Scientist: The target is a MORN repeat variant from Actinomycetes: MRVNIEDTDEDYNGILHEGVPYTGEVVEIGREGNLISSYHYYSGVADGPYSEWYGKDRPYKQGTIKFGLLIGVNRQWHPNGQLAMEAEYDDMGRQLYRREWDENGVLTHEHVA

The starting antibody Fv, numbered sequentially along each chain, is: VH: EVTLKESGPALVKPTQTLTLTCTFSGFSLLSPRIRVGWIRQPPGKALEWLANIGRNNKKDYNPSLKNRLTISKDTSKNQVVLTMTNMDPVDTATYYCARADIGRFDVWGQGTMVTVSS VL: DIQMTQSPSSLSASVGDRVTITCLASEDISYWLAWYQQKPGKAPKLLIYAADALDSGVPSRFSGSGSGTDYTLTISSLQPEDFATYYCQQNKSDVWTFGGGTKVEIK

Predicted complex (target, then binder):
């Protein structure tokens, strides 16, 4: 199930659709008809895959959330398409590693737990 | 369809406070990335950024004008409001609101001309 | 503040000419650069974001390039509707700044 973010609301229970805590995908559509964001929710709380794009065919962020915690591999890109950050989290949300690169692909930061 | 429209007074006297309202449609400020910004342009001069506002009430201001600017939103009305205190004739400009996506202002209002004079 | 120096401030050109406009940032802005076109009496219109990505509906004769502090907007073959003022804008920081503009006039 997919809804546009414009058709949602928010309260202390999280994201709502038609007054009910939402379970499913919430998207934003760009002016070219492309997705610019996609987030998944369970009962109004972020849970599942997420993605954002700068624009068509230009990734910005992606990863997975489990009840508000980052899990698995999470990535972010520079505007030019170079990978900017990669971090991996275990199922308890603990960071296993984090790497960062500049826009030329040169590693600028690394932390391994 | 994304639209934004500025409203407010066309004439303001020196020292008064300017209040401008941006009414928008076709997008939501619940977005993790979409914001609304204000930009001004004095006649014949360059664009000057004033402020942005987004989700969780995140606000960014032009540092040279920060003490004079307040930006706020009413998500239920799809409105963003800018106030600017102690107006001066040098603040005479066209004021635009625009949708800010990551790295750009992708949709602009038509602008509203504000003249500051006695 | 990241300062944007745009050059030239104005130029005269003929239909069919190749036009280049440059922006220099006071520090590395890492491709966080947009270009706008503004015709007299109208609001600005986005042309390019992320230094080189064309916005929807922008003709392919427009292109952006550059890196670090140096960025360029190119119009490969100037058309009558391209006579306008062009602005660059950095958005690397939370404080957004515009260049001073380049007015492209008919020769």
């Amino acid at each position: 199930m997919r809804v546009n973010i414009e058709d949602t609301d928010e309260d202390y229970n999280g994201i709502l659709h038609e007054g009910v805590p939402y379970t499913g995908e919430v998207v934003e559509i760009g002016r070219e008809g492309n997705l610019i964001s996609s987030y998944h929710y369970y009962s109004g709380v972020a849970d599942g895959p997420y993605s954002e794009w700068y624009g068509k065919d230009r990734p910005y962020k992606q990863g997975t959330i489990k009840f508000g915690l980052l899990i698995g591999v999470n990535r972010q890109w520079h505007p030019n398409g170079q990978l900017a950050m990669e971090a991996e989290y275990d199922d308890m949300g603990r960071q296993l590693y984090r790497r960062e690169w500049d826009e030329n692909g040169v590693l600028t930061h690394e932390h391994v737990a | 369809e994304v639209t934004l429209k500025e409203s407010g007074p066309a004439l303001v006297k020196p020292t008064q406070t300017l209040t401008l309202t941006c009414t928008f449609s076709g997008f939501s400020l619940l977005s993790p990335r979409i914001r609304v910004g204000w930009i001004r342009q004095p006649p014949g001069k360059a664009l000057e950024w004033l402020a942005n506002i987004g989700r969780n009430n995140k606000k960014d201001y032009n540092p040279s004008l920060k003490n004079r600017l307040t930006i706020s939103k009413d998500t239920s009305k799809n409105q963003v409001v800018l106030t600017m205190t102690n107006m001066d004739p040098v603040d005479t400009a066209t004021y635009y609101c625009a949708r800010a996506d990551i790295g750009r202002f992708d949709v602009w209002g038509q602008g509203t001309m504000v003249t500051v004079s006695s | 503040d990241i300062q944007m120096t745009q050059s030239p401030s104005s130029l005269s050109a003929s239909v069919g000419d190749r036009v280049t406009i440059t922006c220099l940032a006071s520090e590395d802005i890492s491709y966080w650069l947009a270009w706008y076109q503004q015709k007299p009496g109208k609001a600005p219109k986005l042309l390019i974001y992320a230094a080189d990505a064309l916005d929807s509906g922008v003709p392919s004769r427009f292109s952006g390039s550059g890196s670090g502090t140096d960025y360029t907007l190119t119009i490969s073959s100037l058309q009558p509707e391209d006579f306008a003022t062009y602005y660059c804008q950095q958005n690397k920081s939370d404080v957004w700044t515009f260049g001073g503009g380049t007015k492209v006039e008919i020769k």

Colleague: All structures and binding outcomes here are computational predictions, and none has been measured.

Scientist: What does light D55Q, in CDR-L2, do?

Colleague: The calculation disfavors it. Light D55 forms a salt bridge with target R31, which neutral glutamine only grazes, so the charge probably matters.

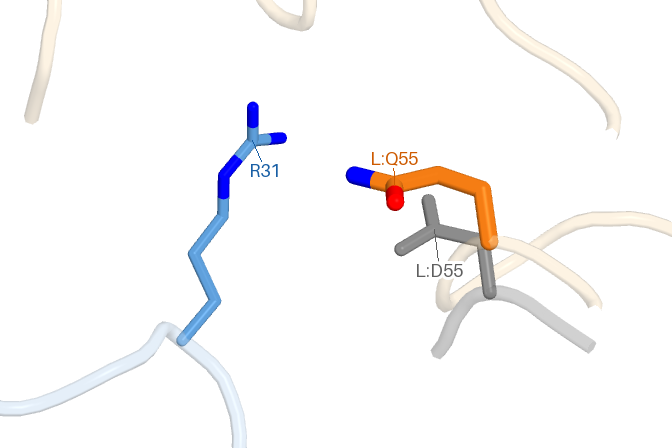
Light D55Q beside target R31, with the old side chain gray, the new one orange and target residues blue. Each close-up shows one of several predicted models, with close polar atoms joined by dashes; only those that persist from model to model count as bonds in the text.

Scientist: And heavy L30V and R33Q in CDR-H1, with R55S in CDR-H2?

Colleague: That variant is strongly disfavored. In the parent, heavy L30 rests against target I5, D9 and E10. Heavy R33 pairs with target E52 and hydrogen-bonds to the backbone of I36 and W53, while heavy R55 pairs with target E10. Removing both positive charges is plausibly costly, but the variant cannot be placed reliably, and no mutation can be blamed alone.

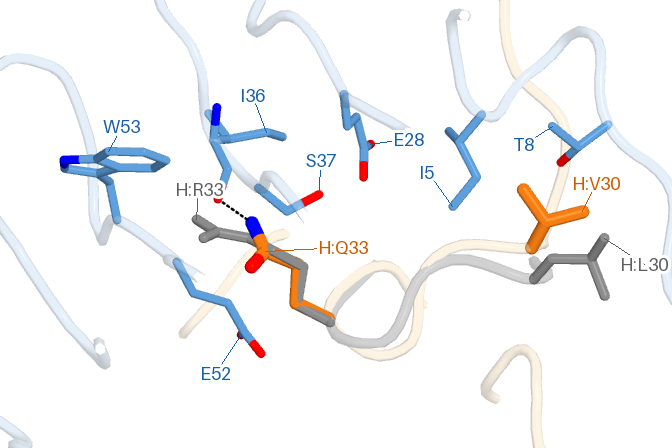
Heavy R33Q and L30V, with target I5, I36, E52 and W53.

Scientist: How about heavy D106E, in CDR-H3?

Colleague: It makes little difference, so the parent stays. A backbone hydrogen bond to target R31 gives way to packing, and heavy R99 no longer sits near that like charge. Either acid seems acceptable.

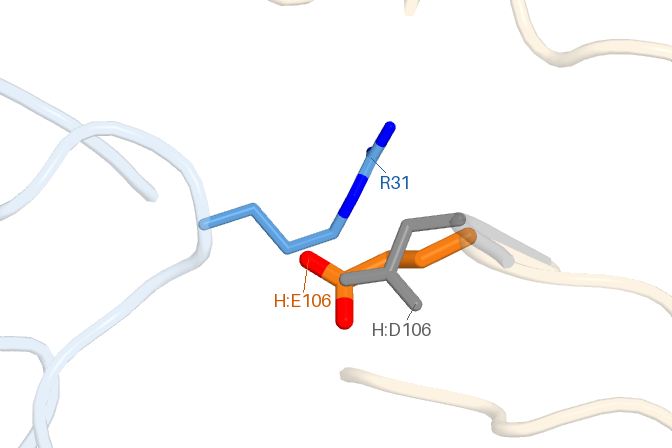
Heavy D106E next to target R31.

Scientist: What about light Y31T, in CDR-L1?

Colleague: It is neither favored nor disfavored. Tyrosine touches target P79, N80 and E103, threonine only E103. Light D52 loses its salt bridge to target R58 while heavy D106 gains one to target R31, perhaps compensating.

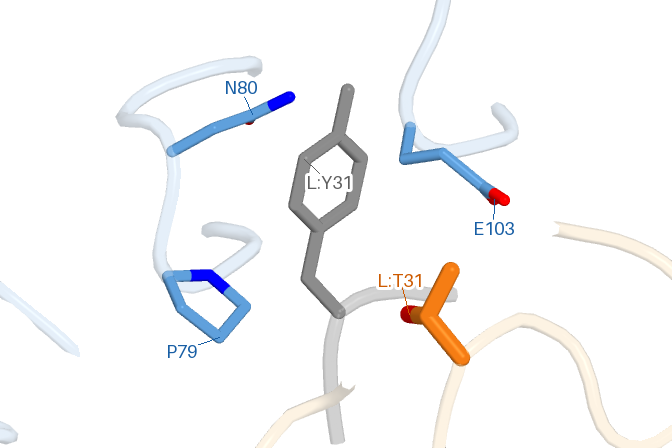
Light Y31T with target P79, N80 and E103.

Scientist: And heavy I102Y, in CDR-H3?

Colleague: The calculation strongly disfavors it. Isoleucine nestles against target Y54 and Y60. Tyrosine keeps Y60 and hydrogen-bonds to target E52, but loses Y54, and heavy P32 leaves target Y39. This aromatic patch may suit a compact hydrophobic side chain better.

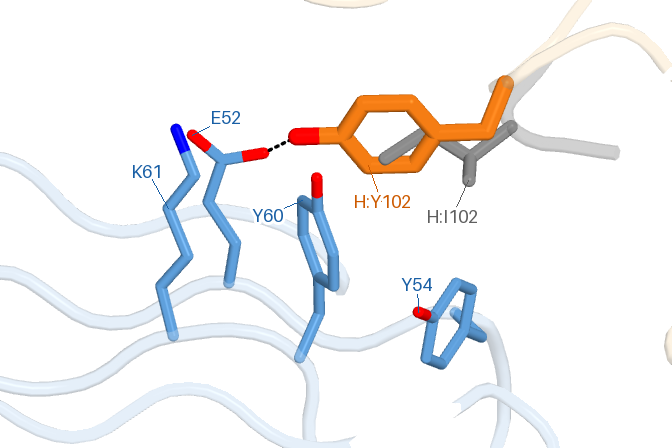
Heavy I102Y among target E52, Y54 and Y60.

Scientist: Does heavy G26Y, in CDR-H1, change anything?

Colleague: The outcome is essentially unchanged. Both residues merely brush target E6, so the ring adds little contact.

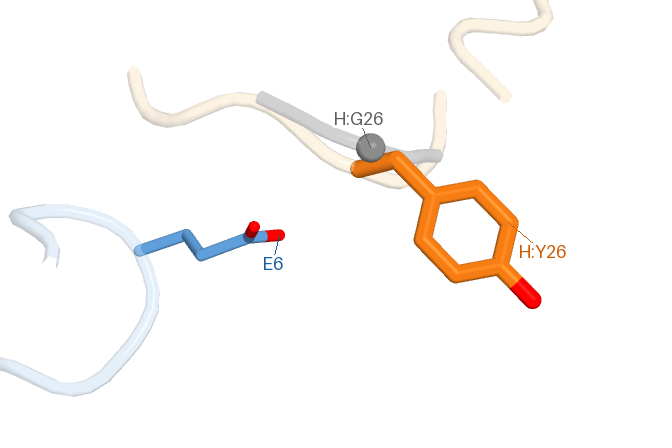
Heavy G26Y near target E6.

Scientist: And heavy S28M, in the same loop?

Colleague: It is disfavored. Serine sits against target I5, whereas methionine only skims target E6 and T8. Heavy P32 also loses target Y39, suggesting that the loop shifts.

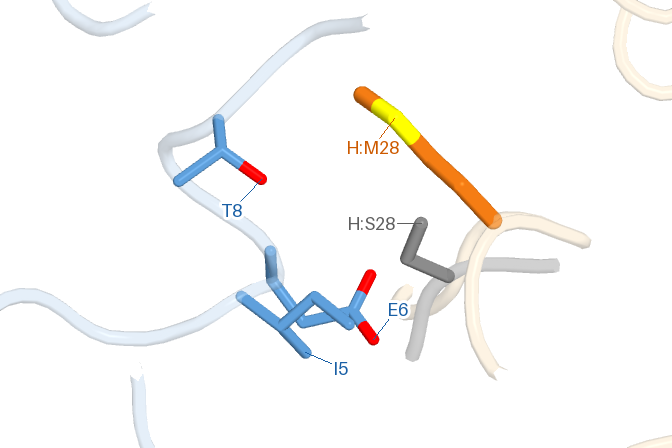
Heavy S28M with target I5, E6 and T8.

Scientist: What if heavy F27I, S31A and P32R come together?

Colleague: The combination is heavily disfavored. In the parent, heavy F27 grazes target E6, heavy S31 hydrogen-bonds to target E28, and heavy P32 meets target Y39. Alanine lacks serine's hydroxyl, but without a dependable model of the complex, the cause remains open.

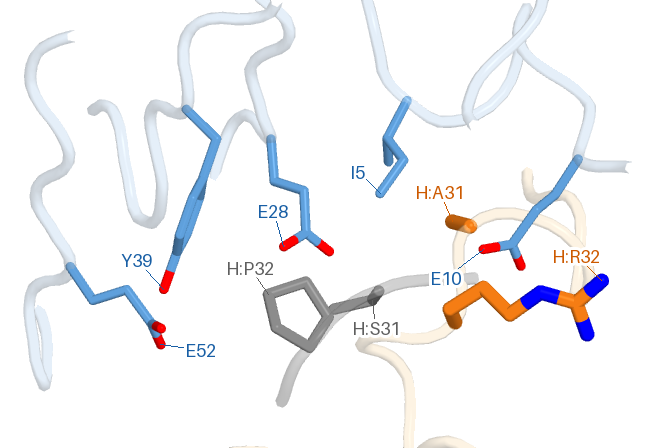
Heavy P32R and S31A laid onto the parent's pose, with target E28 and Y39.

Scientist: How does heavy D106F fare?

Colleague: It is strongly disfavored. Phenylalanine keeps the backbone hydrogen bond to target R31 and adds packing there. Since glutamate is tolerated, the likely problem is losing the negative charge beside that arginine, though the ring's bulk could contribute.

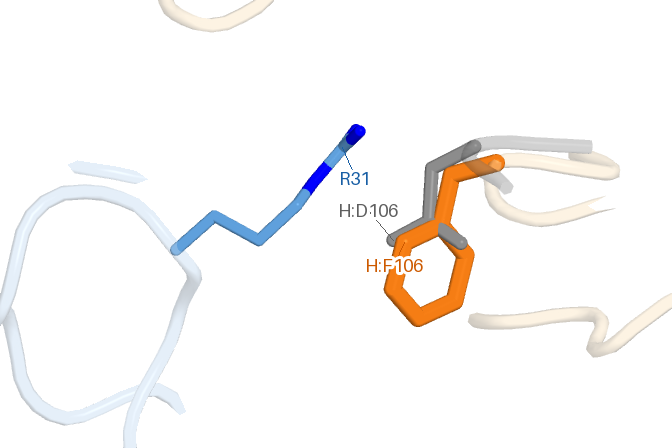
Heavy D106F beside target R31.

Scientist: And heavy F27Q alone?

Colleague: The calculation disfavors it by a wide margin. Glutamine contacts target E6 more closely and hydrogen-bonds to target E28. However, heavy L30 loses target I5 and E10, and heavy P32 loses target Y39. Phenylalanine may therefore support the loop's shape while hardly meeting the target itself.

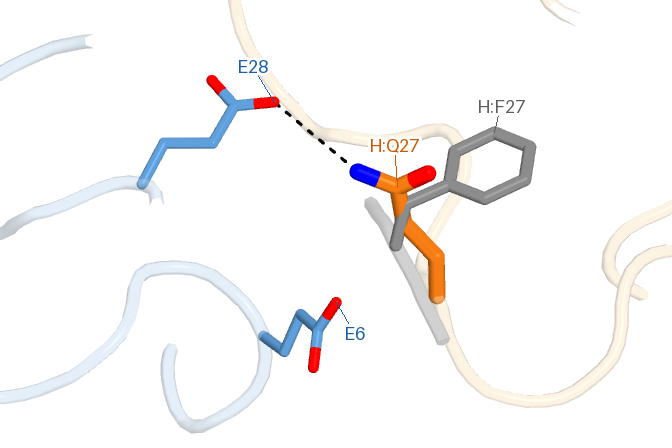
Heavy F27Q with target E6 and E28.

Scientist: What about light S56V, in CDR-L2?

Colleague: This variant is favored and becomes the parent. Serine touches target E32, while valine reaches both R31 and E32. Its methyl groups probably cover the hydrocarbon portions of those charged side chains.

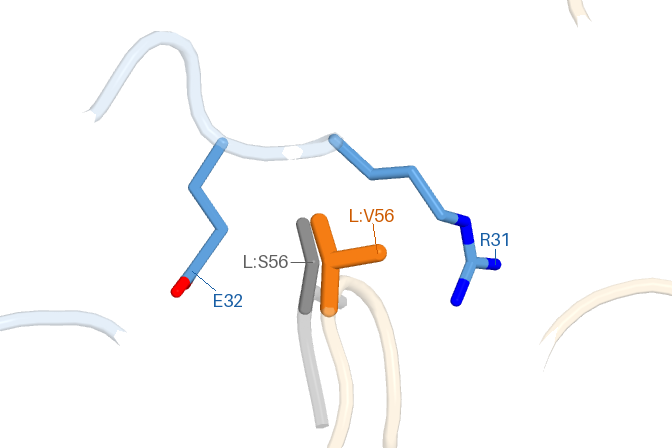
Light S56V beside target R31 and E32.

Scientist: How about heavy F27R and L30R with light D52K, in CDR-L2?

Colleague: Together they are strongly disfavored. Both arginines form salt bridges with target D9, but leucine's packing against target I5 and E10 disappears. Light K52 gives up the salt bridge to target R58, and packing elsewhere against target I5, R31 and G55 is lost. The new charge pairs apparently cannot cover these losses, though the mutations' effects are inseparable.

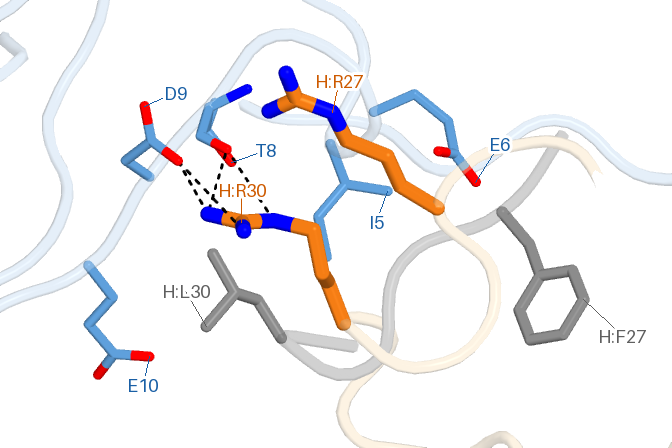
Heavy L30R and F27R with target I5, E6, T8, D9 and E10.

Scientist: And heavy P32R with light Y31G and V56S?

Colleague: The calculation favors this variant, and all three mutations carry forward, returning light 56 to serine. Heavy R32 keeps proline's contact with target Y39 and adds a hydrogen bond to target Y41. Light G31 surrenders most of tyrosine's contacts, and light S56 no longer reaches target R31. Target E103 now hydrogen-bonds to the backbone of light framework G68 instead of light S30. The arginine's reach may help, but it also appears in a disfavored combination and is never isolated.

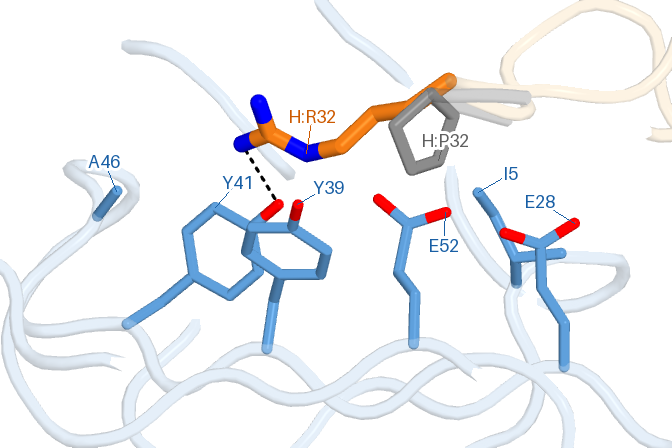
Heavy P32R with target Y39 and Y41.

Scientist: What does light W32Y, in CDR-L1, do?

Colleague: It is favored and joins the parent. Tryptophan lies against target Y54, Y60 and P79. Tyrosine gives up Y60 but keeps the others and hydrogen-bonds to Y54. A smaller ring with a hydroxyl seems to suit this spot.

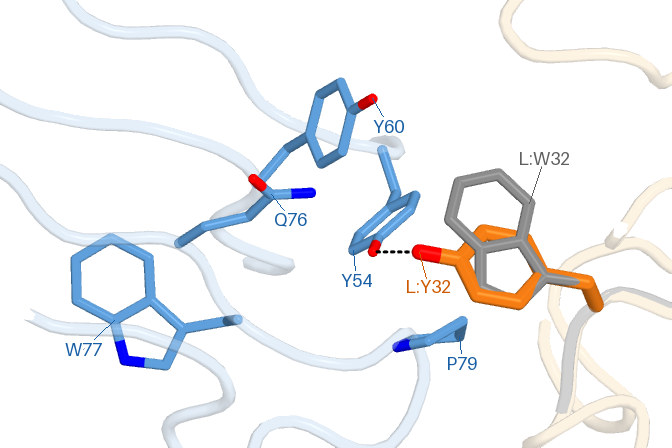
Light W32Y among target Y54, Y60 and P79.

Scientist: And heavy R32Y and I34R in CDR-H1, with R104Y in CDR-H3?

Colleague: That set is disfavored. Heavy Y32 preserves the contacts with target Y39 and Y41. Heavy R34 hydrogen-bonds to the backbone of target I29, where isoleucine only grazes target E28. But heavy Y104 loses arginine's hydrogen bond to the backbone of target Y54, and light Y49 and A53 lose target Y54 and R58, respectively. Loosening around Y54 is a possible cause, although no mutation is isolated.

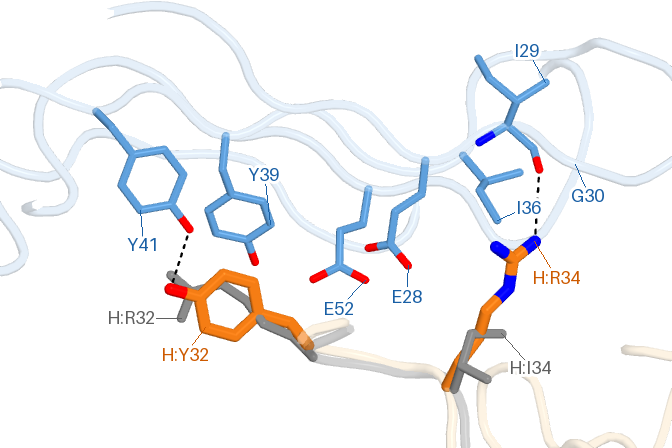
Heavy R32Y and I34R with target E28, I29, Y39 and Y41.

Scientist: What about heavy S28K?

Colleague: It comes out about level and is not kept. Lysine trades serine's contact with target I5 for hydrogen bonds to target E6 and T8 and a salt bridge with D9. Meanwhile heavy L30 loses target E10, and heavy D106 loses its salt bridge to target R31. The polar gains, which methionine lacks, may offset the losses.

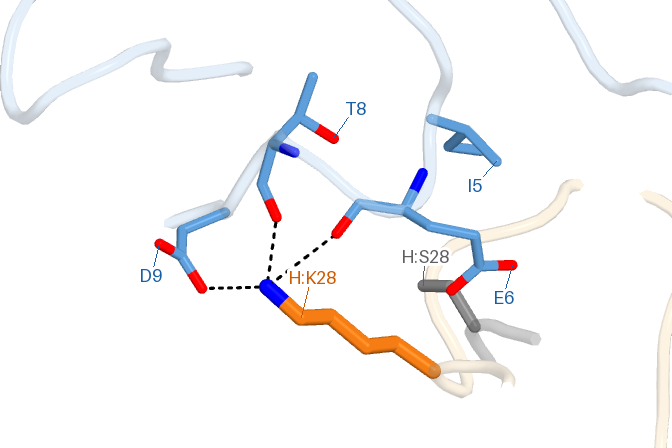
Heavy S28K with target I5, E6, T8 and D9.

Scientist: Which design is best overall?

Colleague: The one carrying heavy P32R with light Y31G and W32Y. It is strongly favored over the start, with a confidently predicted interface: VH: EVTLKESGPALVKPTQTLTLTCTFSGFSLLSRRIRVGWIRQPPGKALEWLANIGRNNKKDYNPSLKNRLTISKDTSKNQVVLTMTNMDPVDTATYYCARADIGRFDVWGQGTMVTVSS VL: DIQMTQSPSSLSASVGDRVTITCLASEDISGYLAWYQQKPGKAPKLLIYAADALDSGVPSRFSGSGSGTDYTLTISSLQPEDFATYYCQQNKSDVWTFGGGTKVEIK

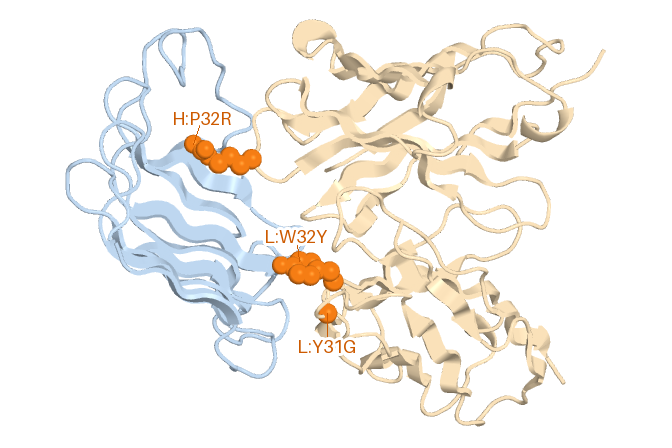
The final complex, with the target pale blue, the binder pale orange and side chains differing from the start as orange spheres.

Scientist: So what does this target want from a binder?

Colleague: The predictions favor acids at heavy 106 and light 55, facing target R31. Around target Y54, they prefer compact, hydrophobic isoleucine at heavy 102 and a hydrogen-bonding tyrosine at light 32. In CDR-H1 they favor keeping heavy F27, probably for loop support, with serine or lysine at heavy 28. Valine at light 56 is favored alone, although the best design lacks it.

Evidence from combinations is less certain. It supports keeping heavy R33 and R55 opposite target E52 and E10, and light D52 opposite target R58. It also supports hydrophobic heavy L30 and hydrogen-bonding side chains at heavy 31, 32 and 104.

The predictions argue against neutralizing the acids near target R31, or gaining a polar contact at the expense of packing against target I5, Y39 or Y54.